The target was a stress-response A/B barrel domain-containing protein from Cadophora, or possibly one domain of it. Its binding site comprised a helical surface and the neighbouring strands. The binder was a nanobody of 114 residues.

Target sequence: MGGIIRVIMCKIPSEKGQQEFIELYRTMGATAVKDKKPYIVSLTIGVIYPDERSKGFNVVGKTEFKDLDDMKYYEIECEAHQKMKVRAHEIGIEDYILAYYEPAVEVTH

Starting nanobody sequence: QVQLVESGGGLVQAEGSLRLSCLVSGDIFSVAILGWYRQAPGKQREFVARIFSGGSTYYADSVRGRFTISKDNSKKTLYLQMGSLQPEDTAVYYCRLDDWVSYWGQGTQVTVSS

In silico complex, binder last:
């Protein structure tokens, strides 16, 4: 039984806004807890390389959870995530795409 | 598309009560941060109350103890119960939904007569 991957892609026009959003993820990743213990399996965030096919989306975050219950806790209950959402209103996010899934294939080398 | 429709505004006497509702279309209601703001004529829009997805609430000092924010996820409806209303509470009240992007309703007028 695999974990859950969650991806958010954002359209953030200003480079300052992009860097501020990345710092919000850094703070959230350092402070997110469930029952006073870290529960996020892994987290990455970065600026998307310029490419016309990205359709103006320029920041992508990826978060991994043990299971769907932890992902739902992240969305609804996690104070660190909610604090990030409150601060994100000042970033100037124009649009986002959000997906979460259980990996059907996973290959490592 | 996410759309927000406020209702329940009207004219009420001082010390009276009123309940505002905001019906939200869209599946993000239960995960979003929801809130009420108000704008009196000639003034900037100001924060009134907020409810986080997990249910915790925050209030502006001017309404604490008099107003109660709540929600019903199954009906996708946000509420504001307003009690002990005073003329200075007169404003257009807006609901707001936040999930990385902010969505606003068109507003509902509340008028408190002295």
């Amino acid at each position: 039984m695999g974990g859950i991957i969650r991806v958010i892609m954002c359209k953030i026009p200003s480079e300052k806004g992009q860097q501020e959003f990345i710092e919000l993820y850094r703070t959230m990743g350092a402070t997110a807890v469930k029952d006073k213990k870290p529960y996020i399996v892994s987290l990455t965030i970065g600026v998307i390389y310029p490419d016309e096919r990205s359709k103006g989306f320029n920041v992508v975050g990826k978060t991994e959870f043990k299971d769907l219950d932890d992902m739902k806790y992240y969305e609804i209950e996690c104070e660190a995530h909610q604090k990030m959402k409150v601060r994100a209103h000042e970033i100037g996010i124009e649009d986002y795409i959000l997906a979460y899934y259980e990996p059907a294939v996973e290959v490592t080398h | 598309q996410v759309q927000l429709v406020e209702s329940g505004g009207g004219l009420v006497q001082a010390e009276g009560s009123l309940r505002l509702s905001c019906l939200v279309s869209g599946d993000i209601f239960s995960v979003a941060i929801l809130g009420w703001y108000r704008q009196a004529p000639g003034k900037q829009r100001e924060f009134v109350a907020r409810i986080f997805s997990g249910g915790s609430t925050y209030y502006a000092d001017s309404v604490r103890g008099r107003f109660t924010i709540s929600k019903d996820n199954s009906k996708k409806t946000l509420y504001l119960q307003m009690g002990s209303l005073q003329p200075e509470d007169t404003a257009v009240y807006y609901c707001r939904l936040d999930d990385w992007v902010s969505y606003w309703g068109q507003g509902t007028q509340v008028t408190v007569s002295s």

All structures and binding effects described here came from computation rather than measurement. Residues were numbered sequentially along each chain, not by an antibody scheme. Each mutant was made from, and compared with, the best design so far, termed the baseline.

## Mutant 1: V101M

The nanobody's V101, in CDR3, packed against target I93 and Y96. With V101M, predicted affinity fell sharply relative to the baseline. No reliable pose emerged, perhaps because flexible, unbranched methionine suited this spot less well than a branched side chain.

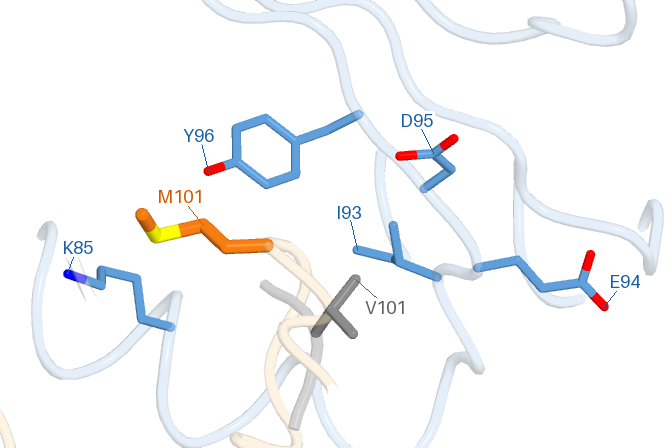
V101M beside target I93 and Y96, with the old side chain gray, the new one orange and target residues blue. Throughout, dashed lines are the polar contacts of just the one model drawn; the text follows the consensus of the predictions, so the two can differ.

## Mutant 2: S30Y

S30, in the nanobody's CDR1, had no persistent target contact. The S30Y mutant was indistinguishable from the baseline in predicted binding and was not retained. The tyrosine only grazed target I76, and nanobody D99 lost its backbone hydrogen bond to target Y96. Position 30 appeared peripheral.

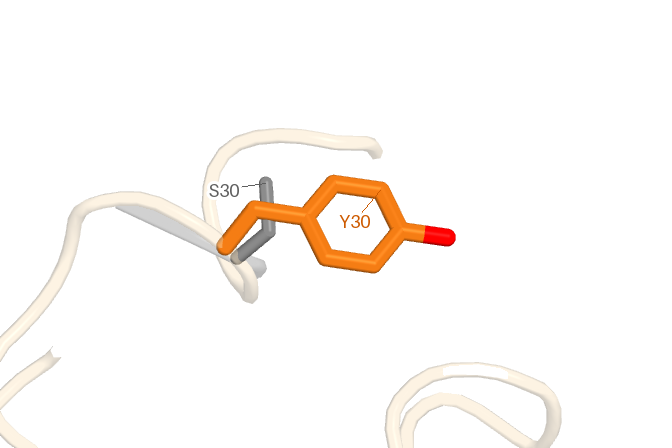
S30Y, with no target residue near enough to be drawn.

## Mutant 3: F52G, S53N and D99R

In the nanobody's CDR2, F52 packed on target Q82 and V86, while S53 hydrogen-bonded to target Q82 and the I76 backbone. D99, in CDR3, formed a salt bridge with target K85. The computed effect of F52G, S53N and D99R together was a large decrease in binding. The complex could not be modelled with confidence. Losing an aromatic ring and placing a positive charge beside K85 were both plausible, but inseparable, causes.

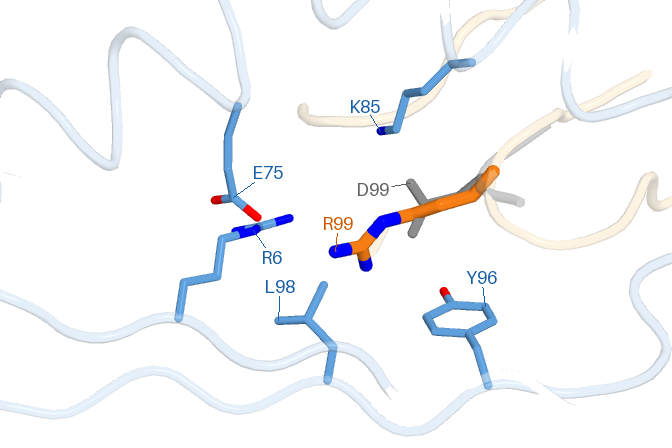
D99R, superimposed on the baseline pose, near target R6, E75, K85 and Y96.

## Mutant 4: W100E, V101Y and S102L

The nanobody's W100 lay among target I8, F21, H81, M84, K85, A88, I93 and Y96. Beside it in CDR3, V101 packed on target I93 and Y96, and S102 brushed target H89. In simulations, the W100E, V101Y and S102L mutant was predicted to bind far less favorably than the baseline. Its placement was uncertain. Burying glutamate in a largely hydrophobic pocket would be costly, although the other replacements may have contributed.

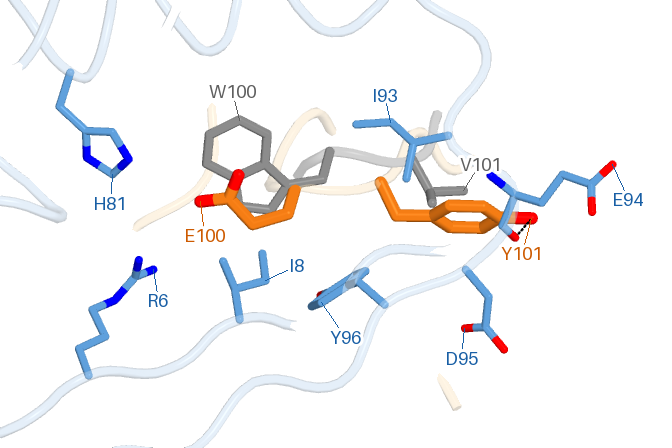
W100E and V101Y near target I8, H81, I93 and Y96.

## Mutant 5: D99W

Besides pairing with target K85, the nanobody's D99 hydrogen-bonded to target Y96. With D99W alone, predicted affinity dropped steeply. No dependable pose was found, suggesting that a bulky, neutral ring could not substitute for the small carboxylate.

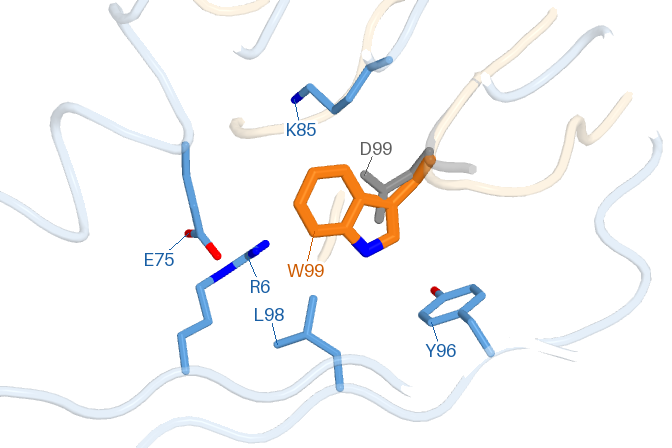
D99W near target R6, E75, K85 and Y96.

## Mutant 6: I33L, S53E and W100G

The nanobody's I33, in CDR1, packed on target K85 and V86, S53 bonded to the target helix, and W100 filled the pocket. Set against the baseline, the I33L, S53E and W100G mutant was far inferior in predicted binding. It had no well-defined pose. Glycine presumably left the pocket empty, but no single replacement could be blamed.

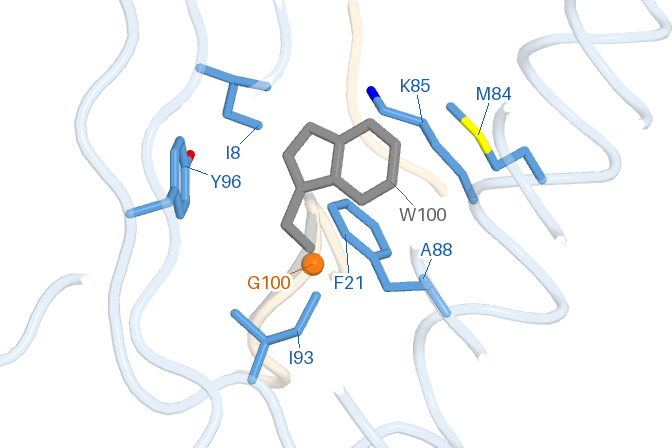
W100G, superimposed on the baseline pose, amid target I8, F21, M84 and Y96.

## Mutant 7: W100Y

W100Y changed only the nanobody's pocket residue, whose contacts included packing against target H81. The computed result was an increase in binding, and this mutant became the baseline. Tyrosine kept the packing on target I8, F21, M84, K85 and Y96, gave up A88 and I93, and hydrogen-bonded to H81. The pocket apparently favored an aromatic ring with a hydroxyl able to engage the histidine.

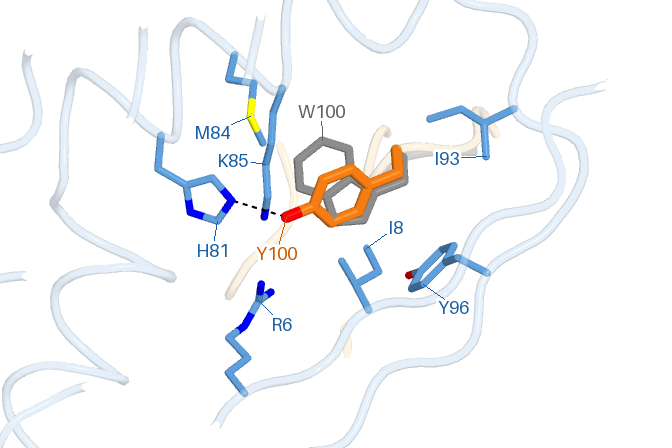
W100Y amid target R6, I8, H81, M84 and Y96.

## Mutant 8: V31T

The nanobody's V31, in CDR1, packed on target E75 and hydrogen-bonded through its backbone to target K85. The V31T mutant was predicted to bind less favorably than the baseline. The backbone bond survived but the packing did not. Since threonine resembles valine in shape, nonpolar character seemed to matter here.

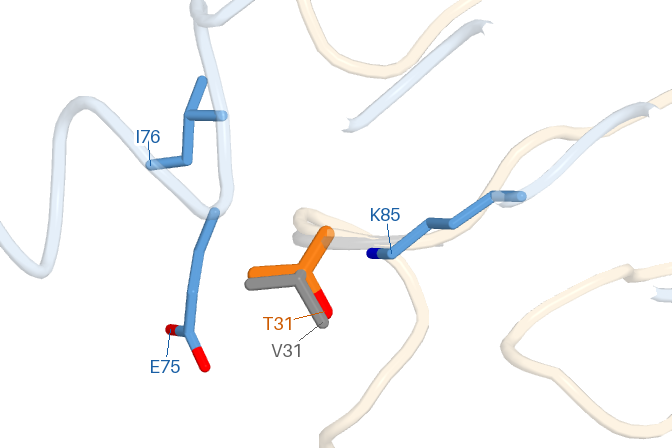
V31T near target E75, I76 and K85.

## Mutant 9: V31K

V31K placed a positive charge where the nanobody's valine had rested against target E75. Predicted affinity fell far below that of the baseline. Lysine formed a salt bridge with E75 and kept the backbone bond to target K85, so the loss was not obvious from the contacts. The ion pair may not have repaid the lost valine packing and the proximity to positively charged K85.

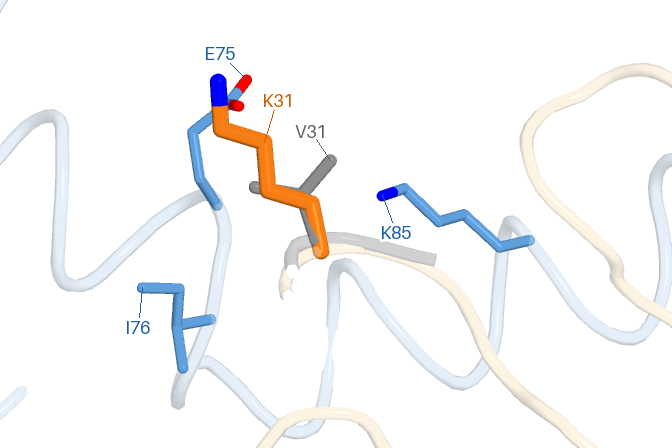
V31K beside target E75, I76 and K85.

## Mutant 10: S53R, R96K and Y100W

The nanobody's S53 bonded to target I76 and Q82, its CDR3 residue R96 packed on target H89, and its Y100 bonded to target H81. Combining S53R, R96K and Y100W gave predicted binding much inferior to the baseline. No credible pose was obtained. Tryptophan had been accommodated in the starting design, so the other replacements probably contributed, perhaps through arginine crowding the helix.

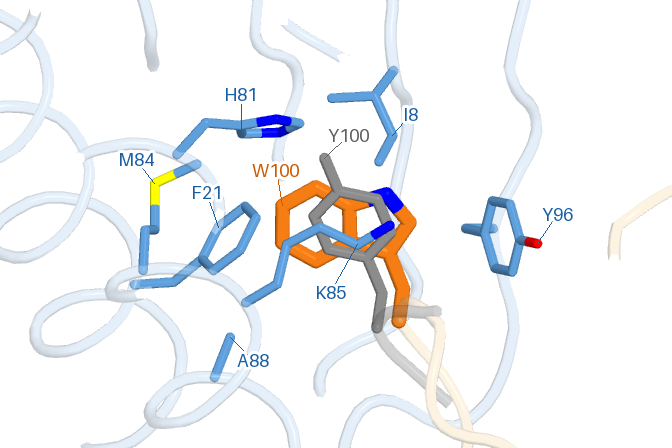
Y100W amid target I8, F21, H81, M84 and Y96.

## Mutant 11: V101T

V101T introduced a hydroxyl where the nanobody's valine packed on target I93 and Y96. The computed change was a decrease in binding. Both contacts persisted, suggesting that branched shape alone was insufficient and that this patch preferred a nonpolar partner.

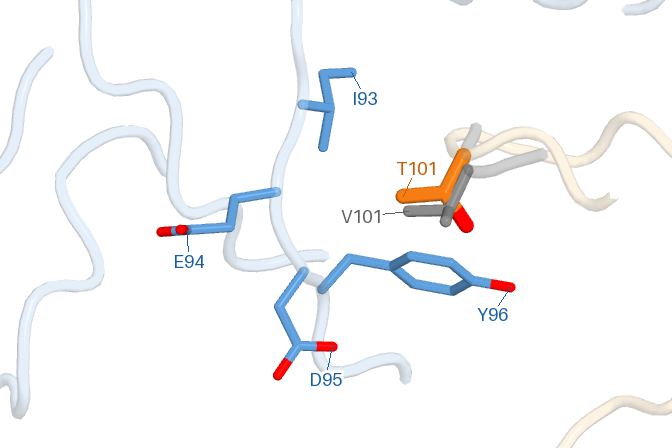
V101T near target I93, D95 and Y96.

## Mutant 12: R96H

The nanobody's R96 lay against target H89. In simulations, the R96H mutant was predicted to bind about as favorably as the baseline, which was kept. Histidine scarcely reached H89, and nanobody I33 lost contact with target V86. The arginine's packing therefore seemed to contribute little.

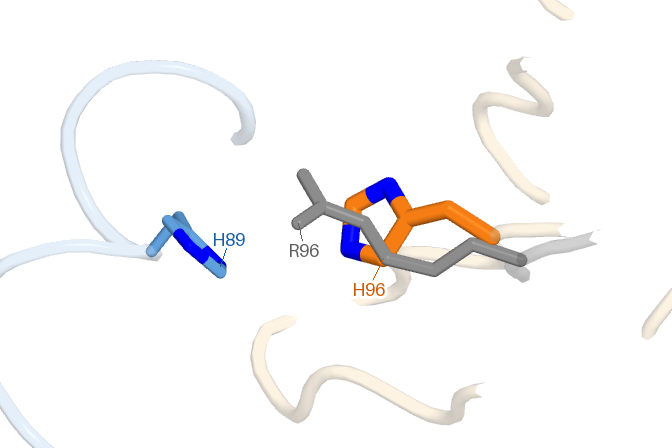
R96H beside target H89.

## Mutant 13: Y100F

Y100F removed the hydroxyl through which the nanobody's pocket residue bonded to target H81. Predicted affinity declined relative to the baseline. Phenylalanine retained the packing and added target I93, but could not form the hydrogen bond. This supported the hydroxyl as the source of tyrosine's advantage.

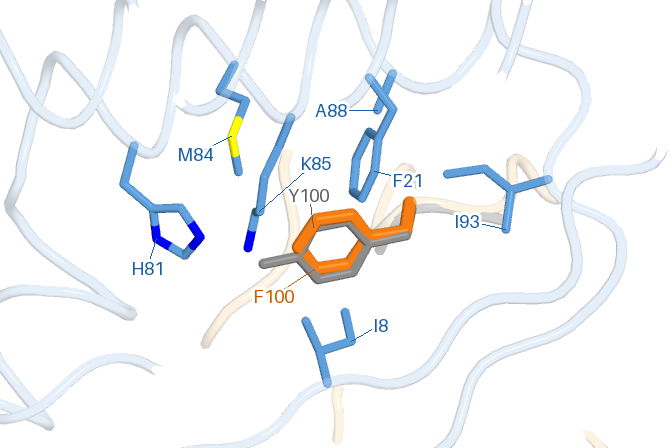
Y100F amid target I8, F21, H81 and I93.

## Mutant 14: I33V

I33V shortened the nanobody side chain that packed on target K85 and V86. Predicted binding proved superior, and the mutant became the baseline. Valine packed on target Q82 and V86. Nanobody F52 exchanged target V86 for E79 and K83, and nanobody S53 gained a backbone hydrogen bond to target Q82. The smaller residue may have let CDR2 settle more closely against the helix.

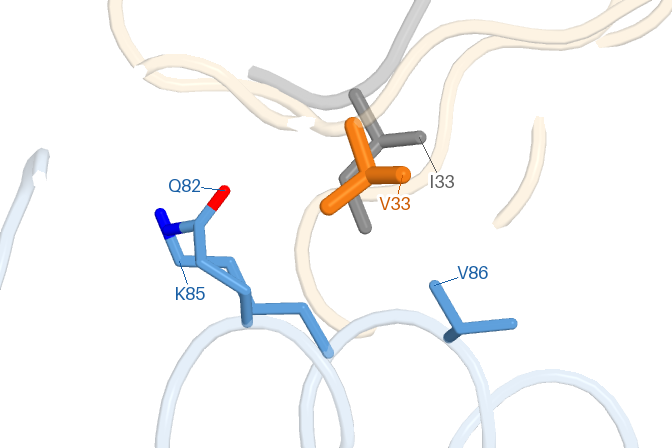
I33V near target Q82, K85 and V86.

## Mutant 15: F52Q

The nanobody's F52 now lay across target E79, Q82 and K83. The computed effect of F52Q was weaker binding. Glutamine hydrogen-bonded to E79 but packed only on Q82. Although these target residues are polar, their aliphatic portions were probably better covered by a broad ring.

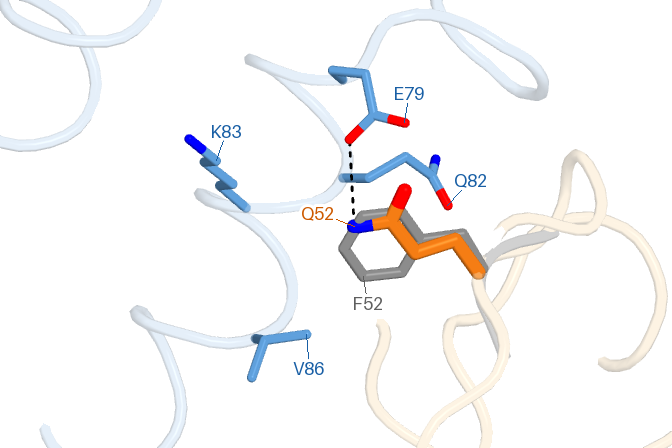
F52Q near target E79, Q82, K83 and V86.

## Mutant 16: S102L

In this baseline, the nanobody's S102 both packed on and hydrogen-bonded to target H89. The modelled S102L mutant bound much less favorably. Leucine kept only the packing, while nanobody R96 took up a hydrogen bond to H89. The CDR2 contacts gained with I33V disappeared, suggesting that the added bulk shifted the whole nanobody.

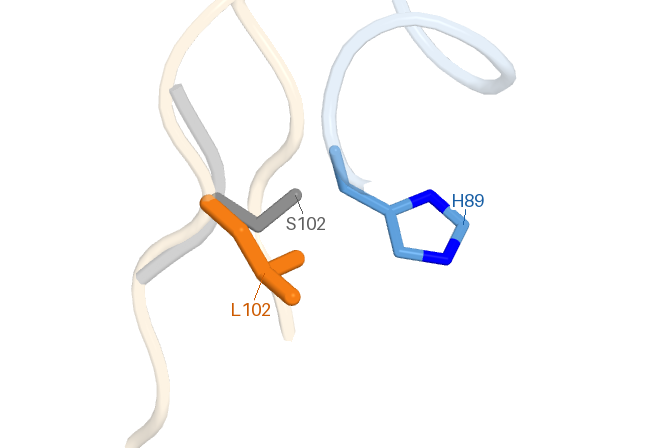
S102L beside target H89.

## Mutant 17: A32F

A32, in the nanobody's CDR1, made only slight contact with target Q82. With A32F, predicted affinity fell markedly. The ring found no stable target partner, and nanobody F52 lost target E79 and K83. A new backbone bond from nanobody G54 to target Q82, and relief of the like-charge approach between nanobody D99 and target E75, evidently did not compensate. The ring may have distorted the loops.

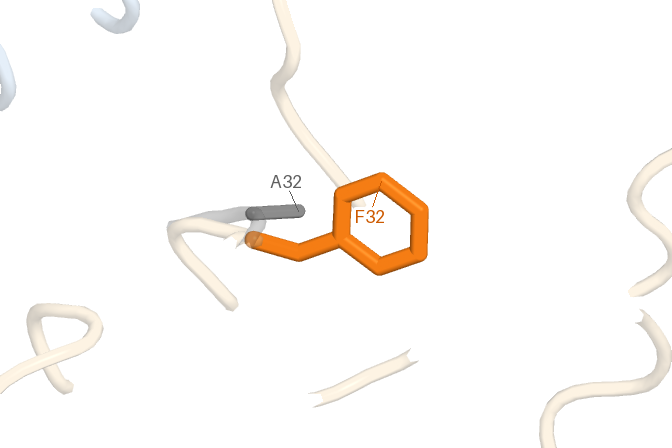
A32F, with no target residue within drawing range.

## Mutant 18: I28T, S56K and V101I

The nanobody's I28 (CDR1) grazed target Y96, S56 (CDR2) had no lasting contact, and V101 packed on target I93 and Y96. The I28T, S56K and V101I mutant was superior to the baseline in predicted binding, and all three replacements were retained. T28 remained marginal, K56 formed a salt bridge with target E79, and I101 extended its packing to target D95, while nanobody Y100 lost target M84. The ion pair and the larger branched side chain were both plausible contributors, but neither was tested alone.

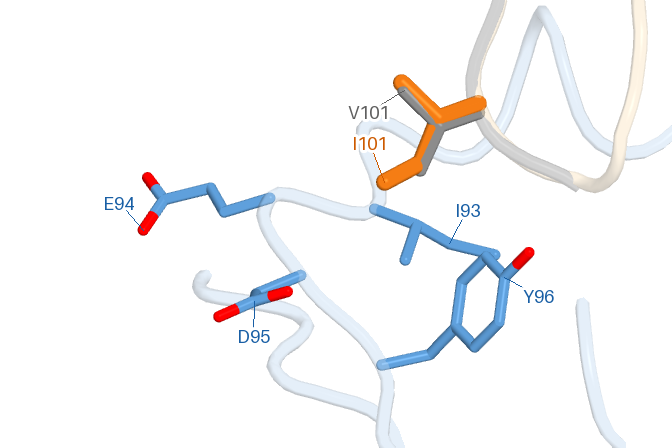
V101I near target I93, D95 and Y96.

## The resulting design and the target's preferences

The best design carried I28T, I33V, S56K, W100Y and V101I. Its interface was modelled with confidence, and it was predicted to bind far better than the starting nanobody.

Final nanobody sequence: QVQLVESGGGLVQAEGSLRLSCLVSGDTFSVAVLGWYRQAPGKQREFVARIFSGGKTYYADSVRGRFTISKDNSKKTLYLQMGSLQPEDTAVYYCRLDDYISYWGQGTQVTVSS

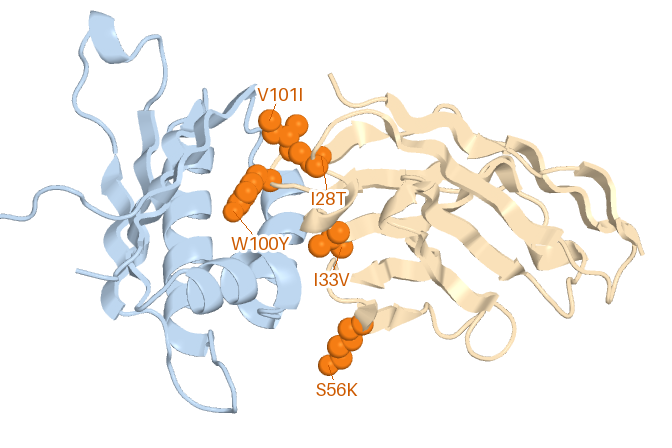
The final complex, with the target pale blue, the nanobody pale orange and the side chains that differ from the start as orange spheres.

In CDR3, the predictions favored tyrosine at nanobody position 100, packing on target I8, F21, K85, A88 and Y96 and hydrogen-bonding to H81 and, in the final model, R6. Around it they favored aspartate at 99 for target K85, a branched hydrophobic residue at 101 for target I93 and Y96, and a small hydrogen-bonding serine at 102 for target H89.

Along the target helix, they favored valine at nanobody positions 31 and 33, a small residue at 32 and an aromatic ring at 52. Nanobody S53 and G54 supplied hydrogen bonds to the helix, and K56 paired with target E79, although their individual contributions were not isolated. Nanobody positions 30 and 96 each tolerated the one replacement tested alone.

The predictions disfavored bulky replacements at nanobody positions 32, 99 and 102, polar ones at 31, 52 and 101, methionine at 101, and loss of the hydroxyl at 100. At positions 31 and 52, a new salt bridge or hydrogen bond did not make up for the packing it displaced.